User: What surface does this 64-residue minibinder cover on the DUF306 domain-containing protein from a Flavobacteriaceae bacterium?

Target: MRGLHFTTRLDSLNTMLFGAFIVIGLMGSCGGSKTLKESQIPAPSGLYHVIAIEEMSLSETQPTLNFDLEQNRLTGNAGCNQFGGRLILRQENISVDSLMATKMYCSDAVMAIEYKFLRHIGRPMQWTQNGDTLSLSADESPYIMIAVKTKDQ

Starting binder: MKEEEKKKVIKKAIELGLKDILKKMVDEPLKHPNAKNPKPEIMYIRPDGTYISFDAEEIKKILQ

Structure prediction before any mutation:
Amino acid sequence: MRGLHFTTRLDSLNTMLFGAFIVIGLMGSCGGSKTLKESQIPAPSGLYHVIAIEEMSLSETQPTLNFDLEQNRLTGNAGCNQFGGRLILRQENISVDSLMATKMYCSDAVMAIEYKFLRHIGRPMQWTQNGDTLSLSADESPYIMIAVKTKDQ
Amino acid sequence: MKEEEKKKVIKKAIELGLKDILKKMVDEPLKHPNAKNPKPEIMYIRPDGTYISFDAEEIKKILQ
């Protein structure tokens, strides 16, 4: 609960540091204190459940996303099936390398949600986060998924 | 051709540190609700939405 509100304060100020680091950068590389490109918004971590997909609210079938930043993995349940892959997380982009899933069949309604979910996470997505709410979008779809962090991490 | 691609896909997943995830998918599919196939298939999903299917025994042999 506590860490929910600290995520928005520091990433908005990169322009101040940008000017100073440009001057220093002309003399060569400096380590440690000038890493501005990766920390604007805290990365998603832990377990999320998808509450909307393509503007459709989800209730009984909510895919899950488990972000393992220590091992760089994304795993979860897509509705009927488990999935997993290598998490590639950048400042504003997220993708999954070597996406794999089990191939079972549930009801048509569940499978329809799962198909949309897997299609989206199988391609690069843009992400932003506000508190516990993770928003995912893609270049060809202005809005694809909303997920909320689950308290039981 | 397809067999060579299957081995390459699994090798890459192992190099990316996904071996235990693959083992879990092969070993635990019976825990899914209403699962009737004791050895379900596993998909590698490409960015374009196409996929390659493996049966559980293919994965087990490659992982050994």

Model: It covers several target strands and adjoining loops, from Arg73 to around Met104, using two helices and a strand that pairs with the target's backbone. All structures and binding effects here are modelled estimates, untested by experiment. Each step modifies the parent, the best design so far.

User: Binder Gly17 makes a backbone hydrogen bond to target Arg73, while Leu18 in helix 2 rests against target Arg73, Gly85 and Arg86. How do G17S and L18I affect binding in the model?

Model: Predicted favourability drops sharply. The bond survives, but Ile18 misses Arg73. The loop may need glycine's flexibility, or the helix leucine's shape.

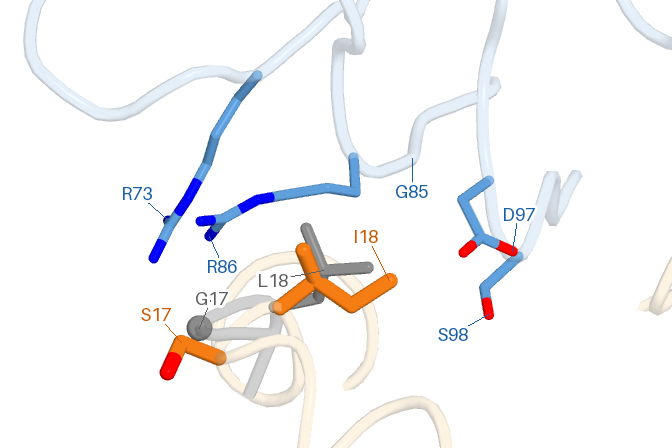
L18I and G17S near target Arg73, Gly85 and Arg86, with old side chains gray, new ones orange and target residues blue. Here and below, any dashes link polar atoms that lie close in one sampled model; some don't hold up in repeat predictions, and the text doesn't count them.

User: Does L18V with P29G, replacing a helix 2 proline without steady contacts, weaken or strengthen the predicted grip?

Model: It weakens the modelled grip. Val18 also misses target Arg73, suggesting reach matters, though Gly29, which only grazes the target, could loosen the helix.

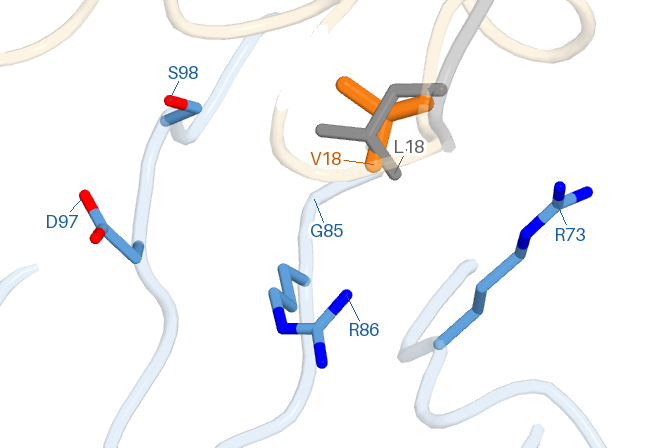
L18V near target Arg73, Gly85 and Arg86.

User: Binder Ala13 meets target Met100, loop residue His32 meets target Cys80 and Met104, and Ile42 skims target Met100 to Thr102. Are A13V, H32L and I42L favourable?

Model: Unfavourable, by prediction. Val13 and Leu42 both contact Met100, while Leu32 loses Cys80. Crowding around Met100 is one possible cause.

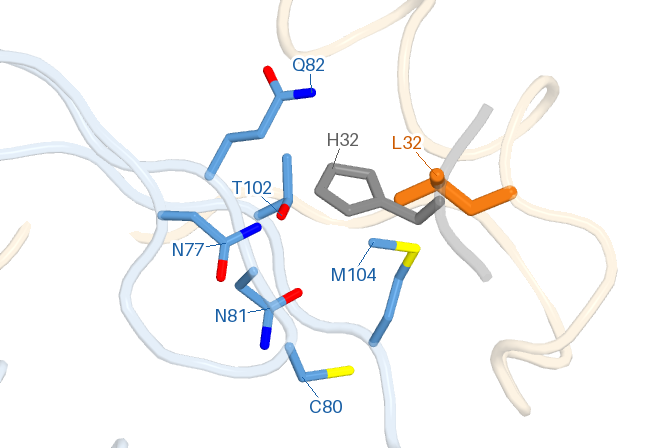
H32L near target Cys80 and Met104.

User: What is the verdict on L18A with A35Q, whose loop alanine brushes target Met104?

Model: A predicted hindrance. Gln35 hydrogen-bonds to target Tyr105's backbone, but Ala18 gives up leucine's packing, and contacts with target Asp97 disappear. Those losses probably outweigh the gain.

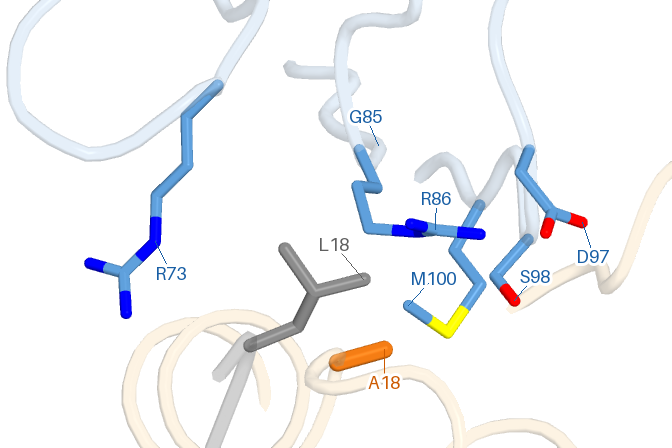
L18A near target Arg73, Arg86 and Met100.

User: Binder Ile10 lies against target Met100, and Glu41 salt-bridges target Lys103. Is the variant with I10V, G17W and E41Q expected to bind less well than the parent?

Model: Yes, much weaker binding is predicted. Trp17 adds packing on target Asn72 and Arg73, but Val10 loses Met100 and neutral Gln41 loses the salt bridge. Any of these could contribute.

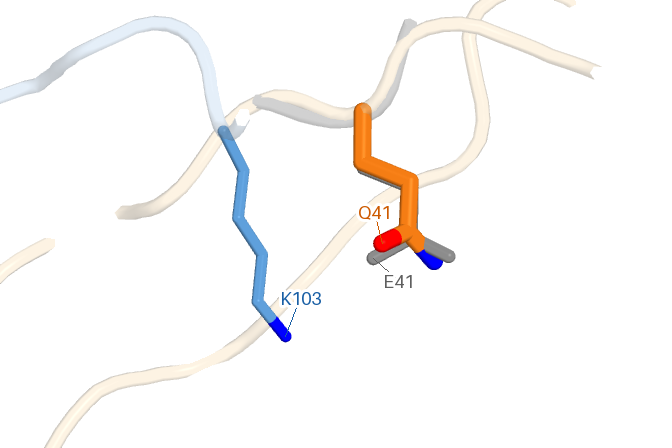
E41Q beside target Lys103.

User: Binder Lys12 pairs with target Asp97, and Met25 sits on target Phe83 and Thr102. How do K12R and M25F affect favourability?

Model: The prediction hardly moves, so the parent stays. Arg12 keeps the salt bridge and Phe25 covers more surface, including target Met100, yet the extra contact brings no evident benefit.

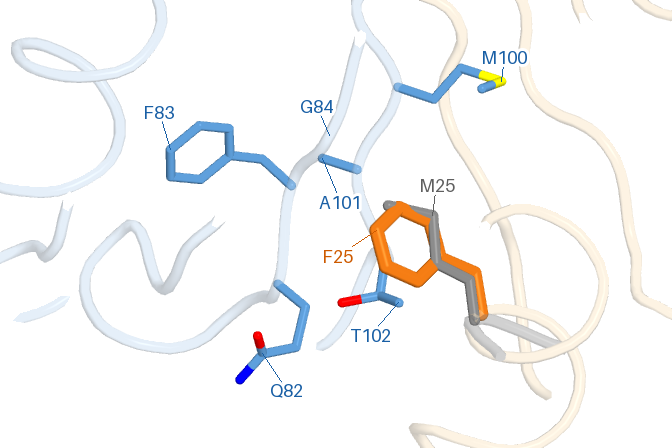
M25F near target Phe83, Met100 and Thr102.

User: Do A35M and I42V, both at lightly touching positions, alter the modelled grip?

Model: The computed grip is essentially unchanged. Met35 finds no steady partner and Val42 still only skims the target, so little seems at stake.

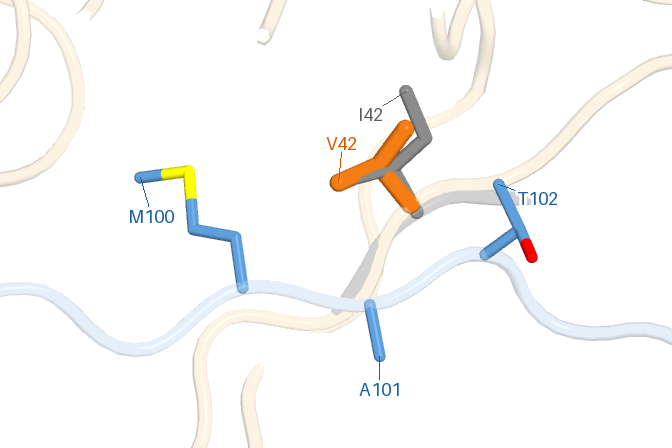
I42V near target Met100, Ala101 and Thr102.

User: Binder Leu16 ends helix 1 against target Arg86 and Asp97. Is L16M with H32N favourable?

Model: It looks neutral in the model. Met16 loses Asp97, while Asn32 hydrogen-bonds to target Cys80's backbone. Gains and losses may cancel.

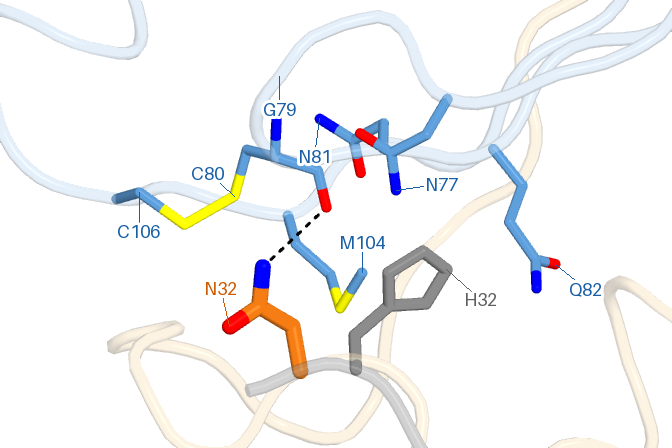
H32N near target Cys80 and Met104.

User: Binder Ile21 leans on target Arg73, Glu28 has no steady partner, and Pro47 grazes target Gly122 and Arg123. Do I21F, E28R and P47D help or hinder?

Model: They are expected to hinder. Arg28 and Asp47 add no contacts. Phe21 shifts toward target Thr75 and Phe83, and binder Asp20 loses its salt bridge to Arg73, perhaps through the ring's bulk.

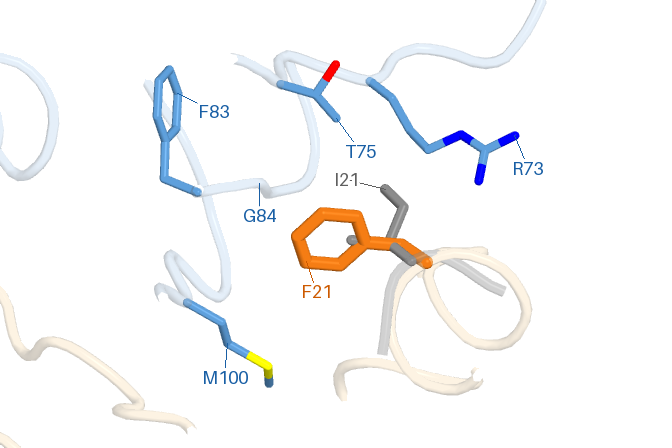
I21F near target Arg73, Thr75 and Phe83.

User: Binder Ile45, in the pairing strand, contacts target Leu99 and Leu118. Is the variant with L16Y and I45Y predicted to bind less well than the parent?

Model: Yes, far less well by prediction. Tyr16 hydrogen-bonds to target Asp97 and Tyr45 keeps its partners, but binder Tyr51 and Ser53 lose target Lys103. The larger rings may disturb the fit.

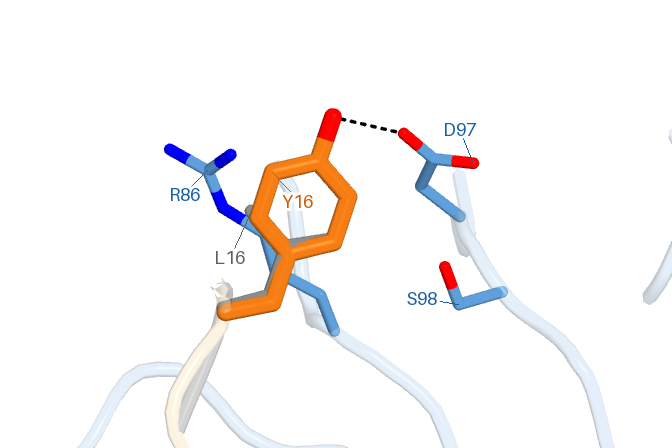
L16Y near target Arg86, Asp97 and Ser98.

User: Binder Ser53 hydrogen-bonds to target Lys103. What do I10W, I21Q and S53F do to favourability?

Model: It falls steeply in the model. Trp10 loses target Met100, Gln21 trades target Arg73 for Thr75, and Phe53 cannot make serine's bond. All three plausibly cost something.

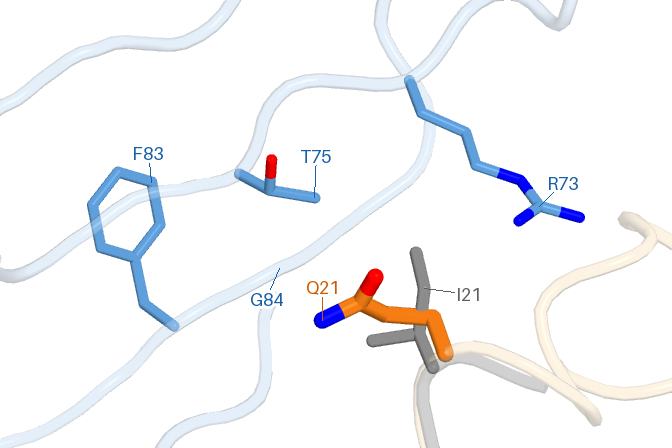
I21Q near target Arg73 and Thr75.

User: Neither binder Pro29 nor loop residue Asn34 contacts the target steadily. How do P29V and N34D change the computed grip?

Model: They strengthen the predicted grip, making this the parent. Asp34 reaches target Met104 and hydrogen-bonds to Tyr105's backbone, while Val29 brushes target Thr102. Anchoring the loop may help, as may removing a helical proline.

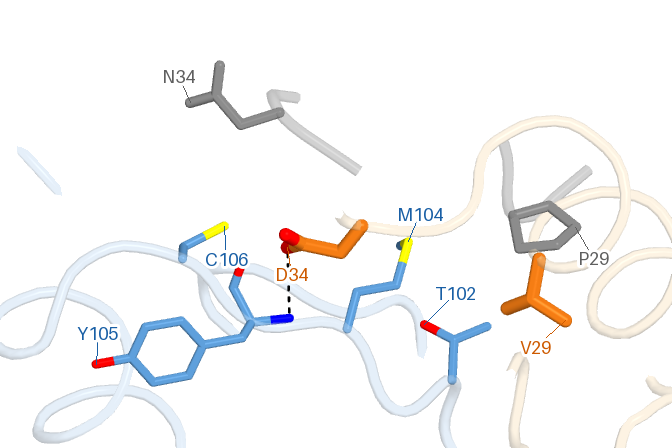
N34D and P29V near target Met104 and Tyr105, with the old binder overlaid on the new pose.

User: Binder Val9 grazes target Met100, and Phe54 in strand 2 has no steady contact. Are V9I and F54I favourable?

Model: Favourable, by prediction, and both carry forward. Their own contacts are unchanged and do not explain it. Binder Ile10 and Ile45 gain packing on Met100, hinting at a resettled core.

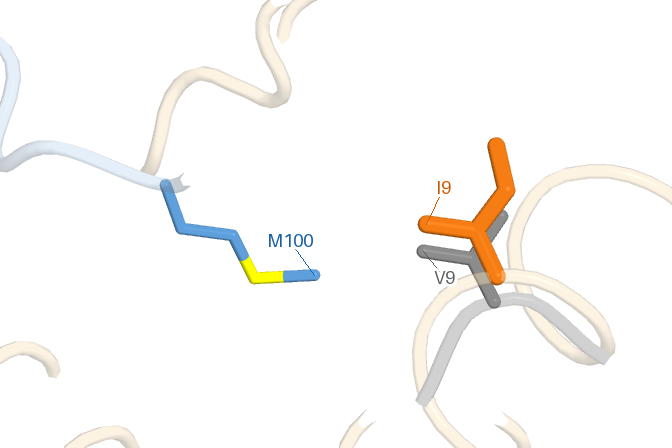
V9I near target Met100.

User: In this parent, Ala13 skims target Ser98 and Met100, and Gly49 skims target Arg119. What is the verdict on A13E with G49D?

Model: A large predicted hindrance, although Asp49 salt-bridges target Arg119 and Arg123. Binder Ile10 loses Met100, and Leu16 its backbone bond to target Arg86. Position 13 may lack room for glutamate, or position 49 may need glycine.

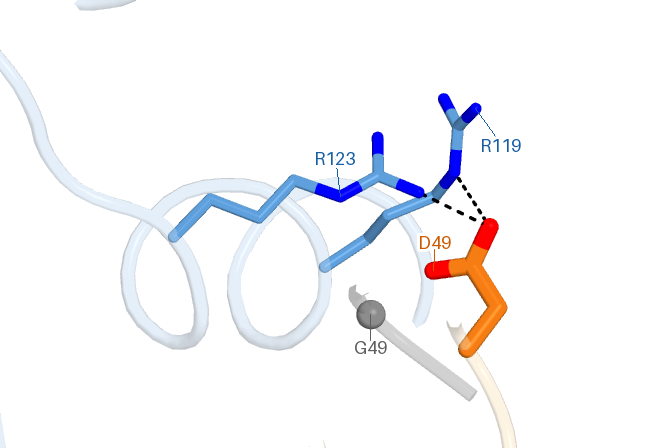
G49D near target Arg119 and Arg123.

User: Binder Glu28 now brushes target Thr102 and Met104, Asp34 holds target Tyr105, and Thr50 has no steady partner. Would the variant with E28I, D34E and T50S be expected to bind less well?

Model: No, comparable binding is predicted, and the parent stays. Ile28 settles onto Thr102 and Met104 while the longer Glu34 loses Tyr105, possibly an even trade.

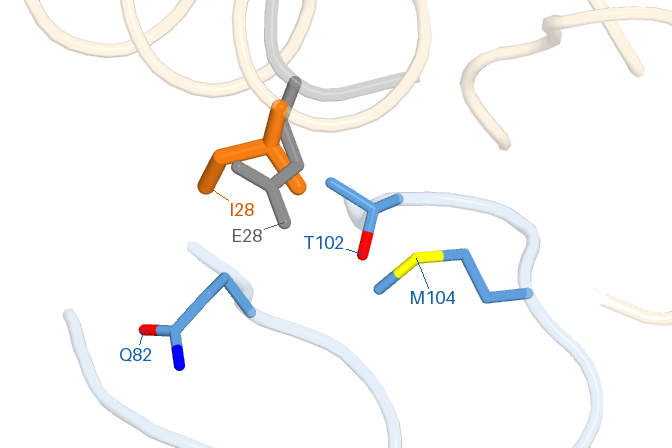
E28I near target Gln82, Thr102 and Met104.

User: Binder His32 now lacks steady contacts, while Met43 pairs with target Ala101's backbone and touches Lys103. How do E28I, H32N and M43N affect favourability?

Model: Predicted favourability rises, and all three are kept. Asn43 preserves methionine's contacts, Asn32 grazes target Met104, and Ile28 packs on target Thr102 and Met104. That nonpolar contact may pay off with Asp34 retained, but no substitution is isolated.

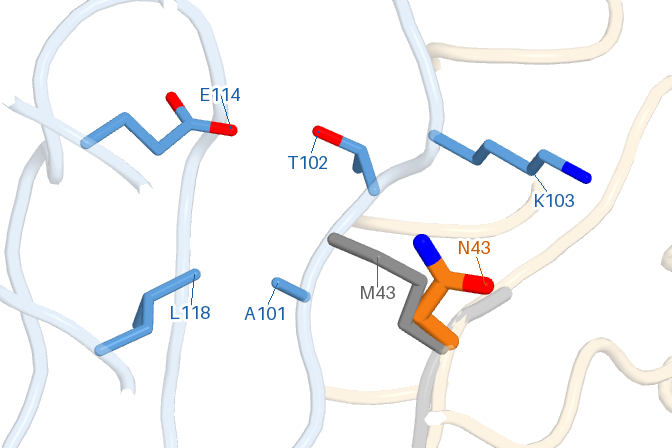
M43N near target Ala101 and Lys103.

User: Which design is best overall?

Model: This latest one, carrying V9I, E28I, P29V, H32N, N34D, M43N and F54I. It is predicted to bind far better than the start, with a confidently modelled interface.

Final binder: MKEEEKKKIIKKAIELGLKDILKKMVDIVLKNPDAKNPKPEINYIRPDGTYISIDAEEIKKILQ

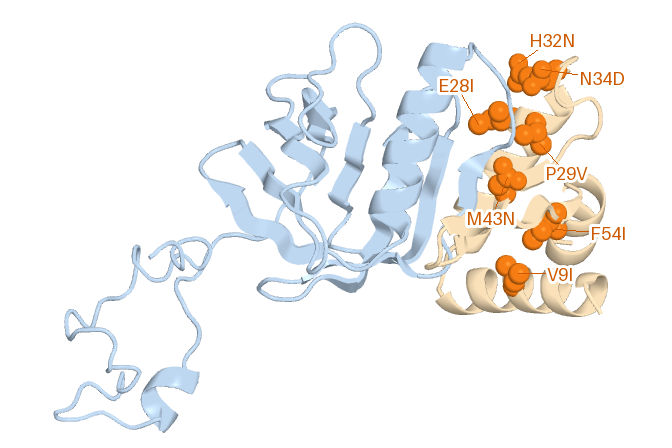
The final complex, with the target pale blue, the binder pale orange and changed side chains as orange spheres.

User: What does this target want from a binder?

Model: The predictions favor a strand whose positions 41, 43 and 45 pair with the backbone of target Lys103, Ala101 and Leu99. Target Met100 suits a nonpolar surround of binder Ile10, small Ala13, Leu22, Met25 and Ile45. Binder Leu16, Leu18 and Ile21 cover the target's Arg73 and Arg86 patch, and aliphatic residues at 28 and 29 suit target Thr102.

Among polar contacts, they favor binder Lys12 against target Asp97, Asp20 against Arg73, Glu41 and Ser53 against Lys103, and Asp34 against Tyr105's backbone.

They disfavor replacing binder Gly17, Leu18, Ile10 or Ile21, enlarging Ala13, and placing rings at 16, 45 or 53. Because substitutions come in groups, these cautions are inferences, but added contacts repeatedly fail to improve the prediction when existing ones are lost.